Mutating a nanobody against a bacterial hydroxymethylpyrimidine kinase

The target, hydroxymethylpyrimidine kinase: MNGRILIIAGSDSGGGAGIQADIKTVTALGGYAATAITALTAQNTQGIFAVQPVTPHFIAEQARRVLSDIGADCIKIGMLHSVAVIETVADVLEELAGGIPLLLDPVMIAKDGTPLLDQAAIKTLKRRLLPRASLITPNLPEAEALTGLKIGHPEAMPEAANALLELGSSAVLLKGGHLPGHHLYDLLMMRDYKEIFQTQRISTPHTHGTGCTLASAVATGLAQKRLLLDAVRRAHAYVQEAIRTAPGYGQGQGPLNHTHTVSPLEA

The starting binder, a nanobody: QVQLQESGGGLVQPGGSLRLSCAASGDIRRFKYLGWYRQSPGKQRELVATISNPDDTLHVYSVKGRFTISRENAKNAWYLQMNSLKPEDTGVYYCHAIDFDGDHSWGQGTQVTVSS

Computed backbone of the complex, before any changes:
Amino acid sequence: MNGRILIIAGSDSGGGAGIQADIKTVTALGGYAATAITALTAQNTQGIFAVQPVTPHFIAEQARRVLSDIGADCIKIGMLHSVAVIETVADVLEELAGGIPLLLDPVMIAKDGTPLLDQAAIKTLKRRLLPRASLITPNLPEAEALTGLKIGHPEAMPEAANALLELGSSAVLLKGGHLPGHHLYDLLMMRDYKEIFQTQRISTPHTHGTGCTLASAVATGLAQKRLLLDAVRRAHAYVQEAIRTAPGYGQGQGPLNHTHTVSPLEA
Amino acid sequence: QVQLQESGGGLVQPGGSLRLSCAASGDIRRFKYLGWYRQSPGKQRELVATISNPDDTLHVYSVKGRFTISRENAKNAWYLQMNSLKPEDTGVYYCHAIDFDGDHSWGQGTQVTVSS
């Protein structure tokens, strides 16, 4: 079974993040990716230079066309840029996607720390999408914004993850990459289960799209009917190799390698 | 200034067991998190297990089901029961605590060696 994923997120012209990373990840893991694009960005490895938002109506139309024909076995939500977009996406999912697992990557803070969502949009996200999520995948700044807790070390992660579960999600994958040190700690938590994943930090600037890639890899596993723990284990293994073998393109923070699971046709 | 002292390390064969103890010089209820870290040869210090107040535990995946953290507030001590030991568990084990102000305390370390 391939597994069908509808991705609702922004487009990265550099190909390293957004729906580009999502499609590459889903394909590399044997899934099928469809998209509803929320914004077009003009970006490369050194930054984002322009953004063209997609209207809420057109975002909804894309999602409706996919869900009414191709369908989805999992929905992955990335960057949503406004209250109106969040409300519209939530309405479409209530209408057409009842019973489909939702992975919410609550993108709200840019890599440089700049807020991407104001407080009204964060409140709307918490009210309309978070309680419906089968899994949320916040990083530490996002978890702090959602819970009000401070997370300065791995020991504090279970308290924050529990606070996120209390907001209504069925599971949390809390990404600890912002903690200092040579180890990365990610925490998977469900009502009656928790597990911390520890990996060694790879020293490289070529980590653009890591968050998108991890979330899409998990969503692919869910769409393929893997147990959540197995989907998360595979996703971590995929991302580690994608970082380790990154091609080094560009003068800034380069993209991951999405070909490491693929055998090209003979040239 | 609460002092932490590990004991219980040593040499053990694969499949064996050890119990590490951390003795604190003061009341451990002042700490929000009690835990154990280890440093394997050639690697950086890493979290092994933590226990919070109340008794909520977290074990890293590589030791889950084999190691168990516990505490005794009355004795100002906490423990790491290590079962089914593997050569990969070899390293220096440190007890660790974080108080409610976020200040970290470390023990001196105790050597655990798992070899055939």

The site on the target combines a helical patch (Pro154, Glu155, Ala156, Pro158, Glu159, Arg233), strands (including His183, Tyr185 and Tyr193 through Ile196) and the loop residues His153 and His182. Numbering runs sequentially along each chain, without an antibody scheme.

Every structure and verdict on binding here comes from computation, not measurement. Each trial mutates the current lead, initially the starting nanobody, and is compared with it.

Trial 1. Problem: What does Y33M do in the binder's CDR1? Solution: It is predicted to destabilize the complex severely. Tyr33 rests against the target's His153 and Glu155 and hydrogen-bonds to Glu159, whereas the methionine variant has no reliable pose. Methionine offers neither a flat ring nor a hydroxyl, and either could be what is missed.

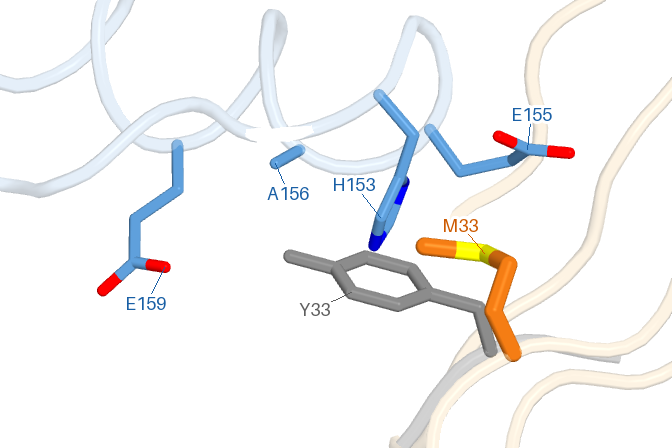
Y33M beside target His153, Glu155 and Glu159, with the old side chain gray, the new one orange and target residues blue. In every panel, a dashed line is a polar contact in that particular model; the discussion ignores those that don't recur across predictions.

Trial 2. Problem: How does Y33L/L58D, spanning CDR1 and CDR2, fare? Solution: It comes out far behind in the prediction, with no dependable placement. Besides removing the tyrosine, it replaces Leu58, which nestles against the target's Pro158, Lys194 and Ile196. Aspartate plausibly suits that largely nonpolar patch poorly, but the two effects cannot be separated.

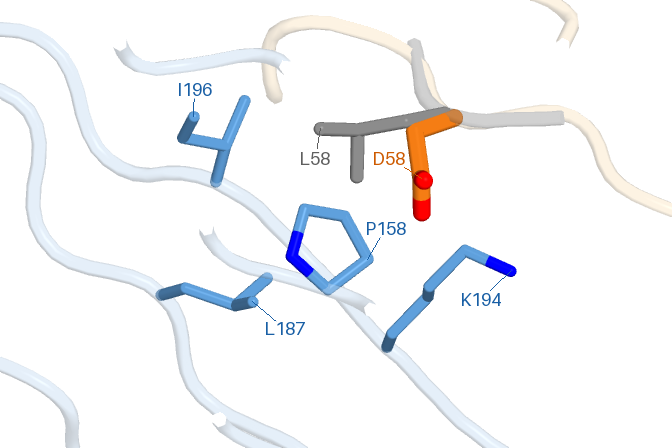
L58D with target Pro158, Leu187, Lys194 and Ile196.

Trial 3. Problem: What happens with Y33M/L58Q? Solution: The result is a large predicted loss, and the binder's position is uncertain. Glutamine puts a polar amide where Leu58 made greasy contacts. Since Y33M alone already does badly, this says little about position 58.

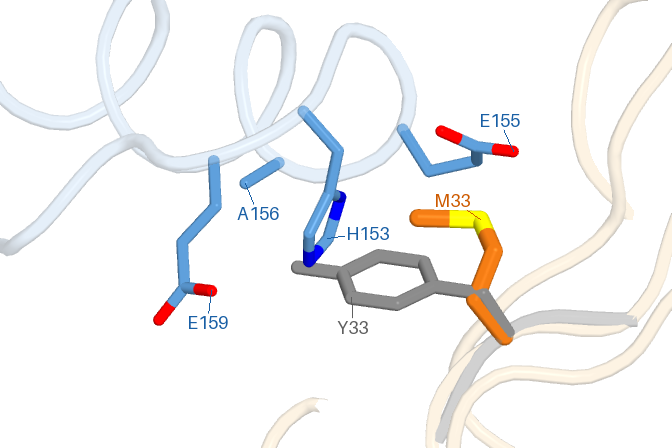
Y33M near target His153, Glu155, Ala156 and Glu159.

Trial 4. Problem: And Y33N/L58Q? Solution: This pair falls far behind in the prediction, without a convincing pose. Asparagine can donate hydrogen bonds, but is probably too short to cover His153 and reach Glu159 as tyrosine does. The leucine at 58 is gone too.

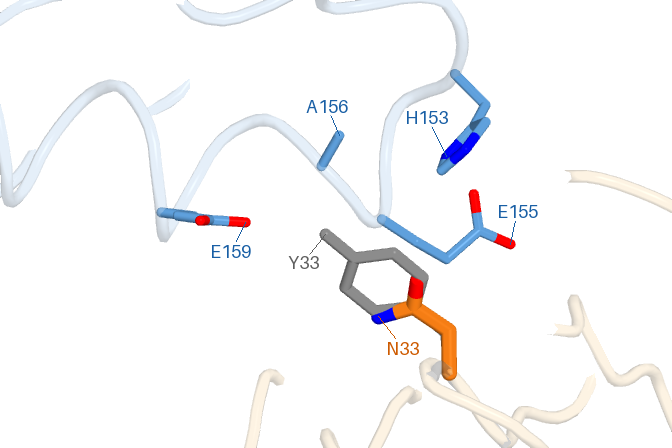
Y33N against target His153, Glu155 and Glu159.

Trial 5. Problem: What does S52T/N53D do in CDR2? Solution: It is predicted to destabilize the complex greatly. Neither Ser52 nor Asn53 touches the target consistently, yet the variant has no trustworthy pose. The contacts do not explain this.

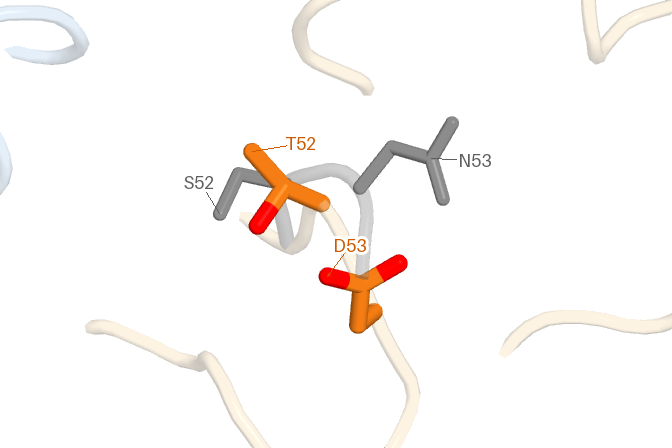
S52T/N53D, with no target residue near enough to draw.

Trial 6. Problem: How does Y33D behave alone? Solution: It brings a large predicted loss, leaving the binding pose unresolved. Aspartate gives up the ring and would place a negative charge near the target's Glu155 and Glu159, which may add repulsion to the lost packing.

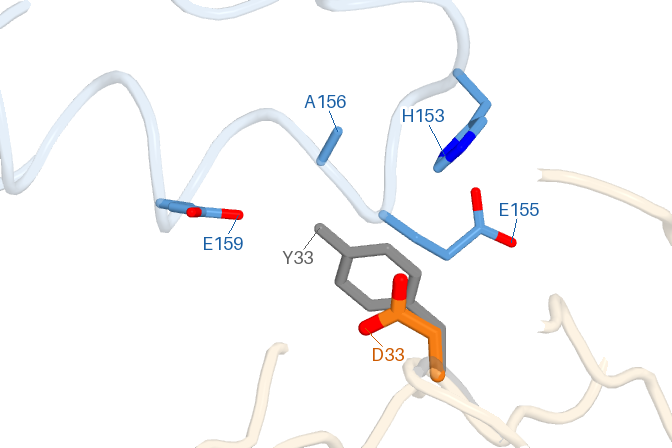
Y33D beside target Glu155, Glu159 and His153.

Trial 7. Problem: What about P54K, in CDR2? Solution: It comes out ahead in the prediction and becomes the current lead. Neither proline nor lysine keeps contact with the target here. Removing proline's backbone constraint might help the loop settle, but the contacts offer no explanation.

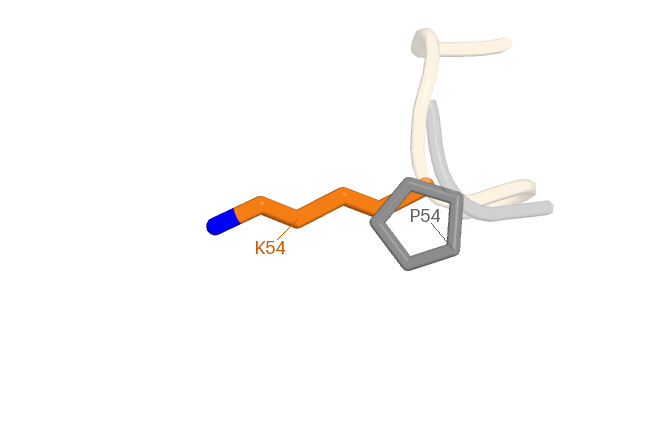
P54K, with no target residue within drawing range.

Trial 8. Problem: With Lys54 in place, what does Y33R do? Solution: It is predicted to destabilize the complex sharply, and no clear pose emerges. In the current lead, Tyr33 lies against the target's His153, Glu155 and Ala156 and bonds to Glu159. Arginine could in principle pair with those glutamates, so shape appears to matter more than complementary charge.

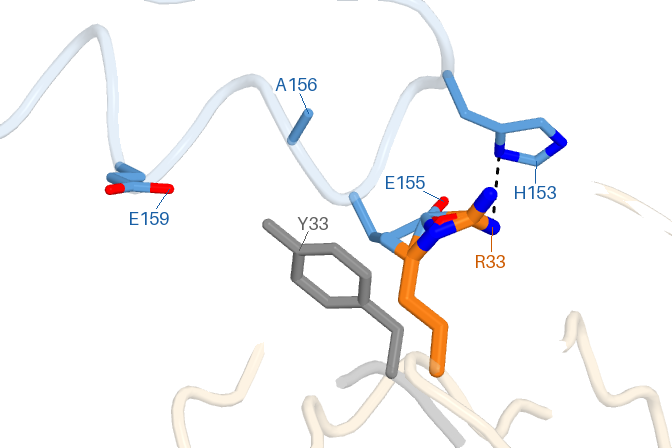
Y33R with target His153, Glu155, Ala156 and Glu159.

Trial 9. Problem: How does F100Y fare in CDR3? Solution: The prediction is essentially unchanged, so the lead keeps Phe100. Neither ring makes a lasting target contact, which leaves the added hydroxyl no evident partner.

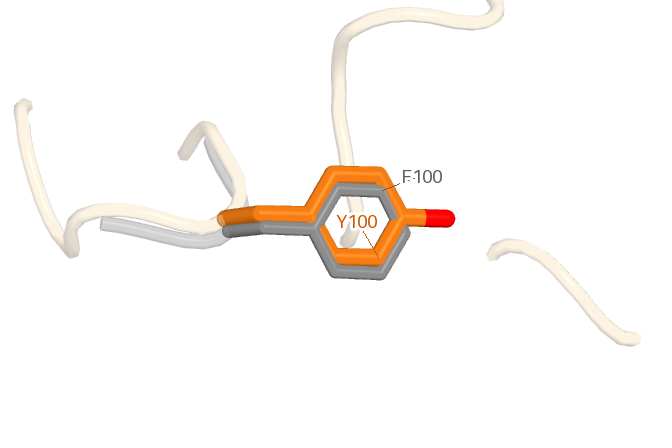
F100Y, with no target residue close enough to show.

Trial 10. Problem: What comes of Y33R/L58S? Solution: Its predicted loss is large, with no reliable placement. Small, polar serine is unlikely to fill Leu58's space against Pro158 and Ile196, though Y33R alone could account for the outcome.

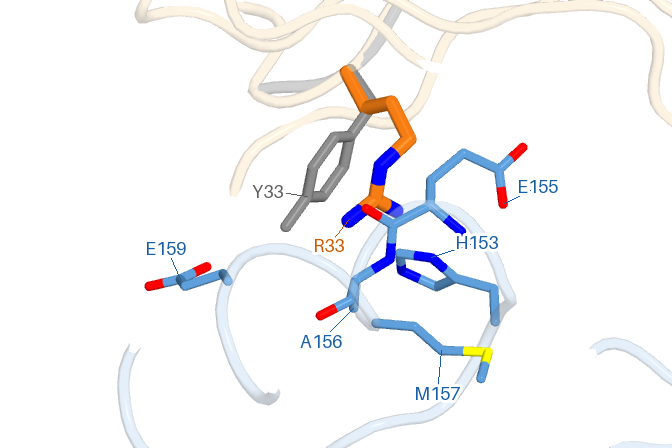
Y33R among target His153, Glu155, Met157 and Glu159.

Trial 11. Problem: What does K32H/L58V do across CDR1 and CDR2? Solution: It comes out far behind in the prediction, its pose in doubt. The binder's Lys32 forms a salt bridge with the target's Glu159, which shorter, mostly neutral histidine would struggle to keep. Valine stays hydrophobic but reaches less far than leucine. Either mutation could be responsible.

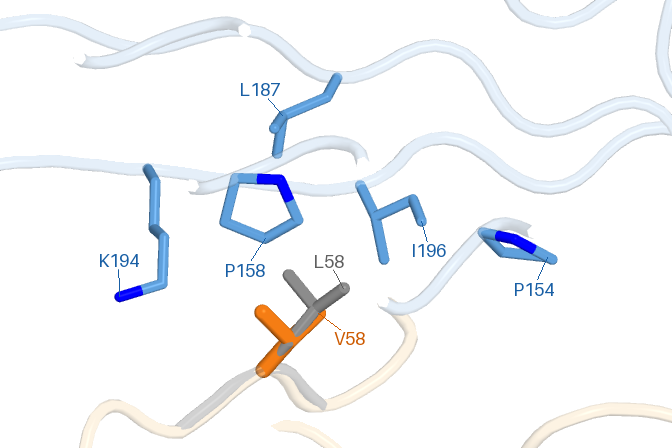
L58V near target Pro158, Lys194 and Ile196.

Trial 12. Problem: How does Y33I/H96Y, in CDR1 and CDR3, turn out? Solution: It is predicted to destabilize the complex heavily, yielding no credible pose. The binder's His96 hydrogen-bonds to the target's Glu155, and a bulkier tyrosine may not fit there. Isoleucine meanwhile removes the ring at 33, so the cause is ambiguous.

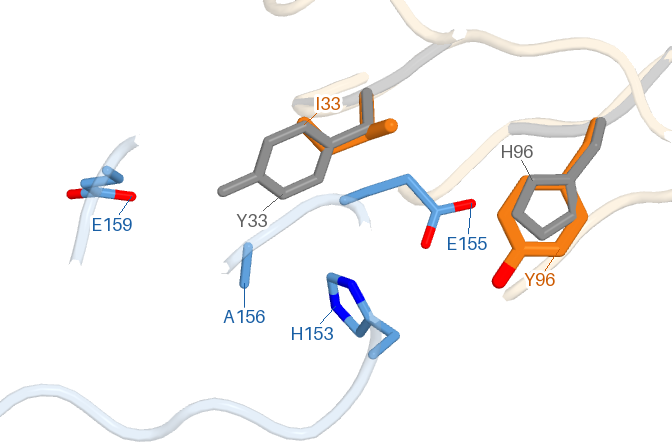
Y33I/H96Y beside target His153, Glu155 and Glu159.

Trial 13. Problem: What does S52D/N53D do in CDR2? Solution: It gives a predicted gain and joins Lys54 in the current lead. Neither position holds a target contact before or after, and Tyr33 even loses its hydrogen bond to Glu159, so contacts do not account for the gain. Trial 5 also had Asp53, but differed at both 52 and 54, so the contrast cannot be pinned on one residue.

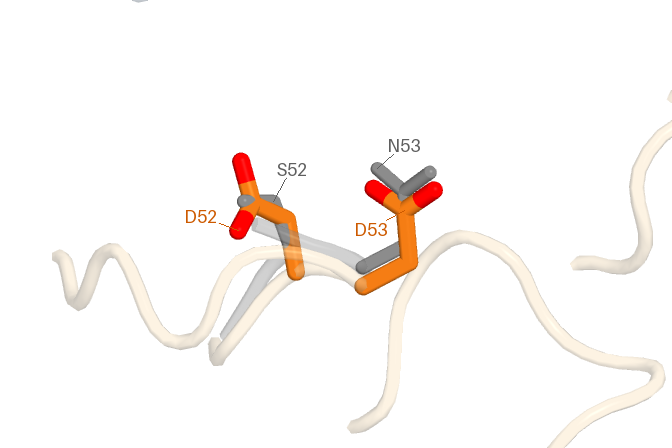
S52D/N53D, with no target residue in drawing range.

Trial 14. Problem: What happens with L58N/H96Q? Solution: The pair lands far behind in the prediction. The binder adopts a different pose, in which neither Asn58 nor Gln96 steadily engages the target. Leu58's packing and His96's bond to Glu155 both disappear, suggesting that at least one helps fix the original orientation.

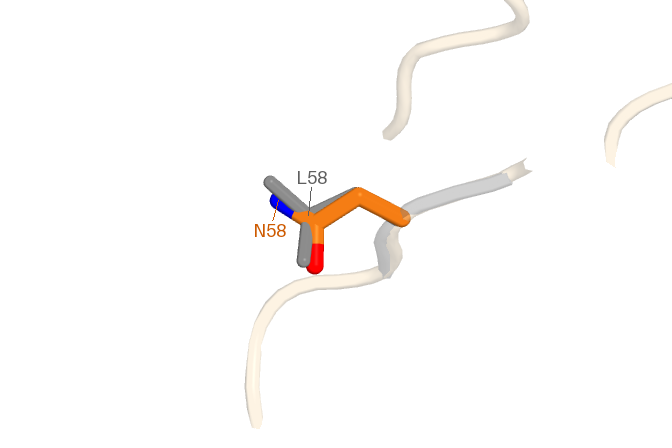
L58N, with no target residue near enough to appear.

Trial 15. Problem: How does K32F/D56S fare in CDR1 and CDR2? Solution: A large predicted loss follows, with no well-defined pose. The binder's Lys32 pairs with the target's Glu159, and its Asp56 with the target's Lys194. Uncharged replacements can form neither salt bridge, a likely cause, although their separate importance is unknown.

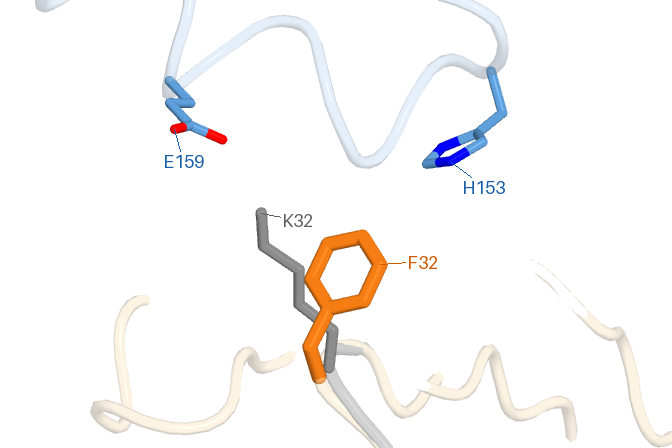
K32F next to target His153 and Glu159.

Trial 16. Problem: What does H59L/G102E do in CDR2 and CDR3? Solution: It is predicted to stabilize the complex and becomes the current lead. Leu59 only grazes the target's Ile196, as His59 did. Gly102 had no regular contact, whereas Glu102 hydrogen-bonds to the target's His153. A carboxylate suits histidine, making this bond a plausible contributor, but neither mutation is tested alone.

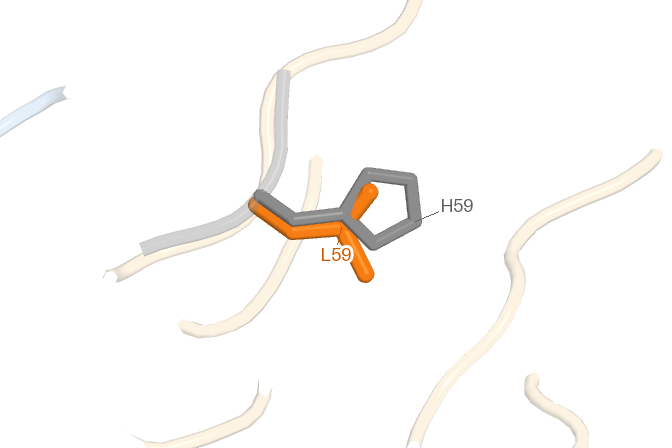
H59L, with no target residue close enough to draw.

The best design overall carries S52D/N53D/P54K/H59L/G102E. It comes out far ahead of the start in the prediction, with a confidently modelled interface.

Its sequence: QVQLQESGGGLVQPGGSLRLSCAASGDIRRFKYLGWYRQSPGKQRELVATIDDKDDTLLVYSVKGRFTISRENAKNAWYLQMNSLKPEDTGVYYCHAIDFDEDHSWGQGTQVTVSS

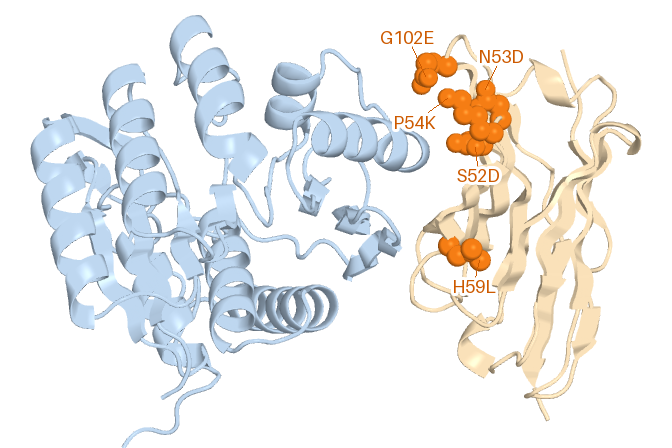
The whole final complex, with the target pale blue, the binder pale orange and side chains that differ from the start as orange spheres.

What does this target want? At its acidic helix, the predictions favor tyrosine at binder position 33, against His153 and Glu155. This is the firmest lesson, since methionine, aspartate and arginine each bring a large predicted loss alone. The ring probably matters more than its bond to Glu159, which the final design lacks. Nearby, the favored design keeps positive Lys32 opposite Glu159, hydrogen-bonding Tyr37 and His96 at Glu155, and Ile98 against the same patch. It also adds acidic Glu102 facing His153.

Along the strands, the predictions favor retaining hydrophobic Leu58 against the target's Pro158 and Ile196, and negative Asp56 opposite Lys194. Positions 32, 56, 58 and 96 change only in pairs, so their individual roles remain inferred. Framework residues, never mutated here, complete the modelled interface, including binder Leu47 on target Tyr185, Val60 on Ile196, and Tyr61 on Glu195 and Arg233.

The predictions argue against replacing Tyr33, shrinking Leu58 or making it polar, and neutralizing the salt bridges. They favor changes around that core, including Asp52, Asp53 and Lys54 together, though even mutations without direct target contact can bring a large predicted loss.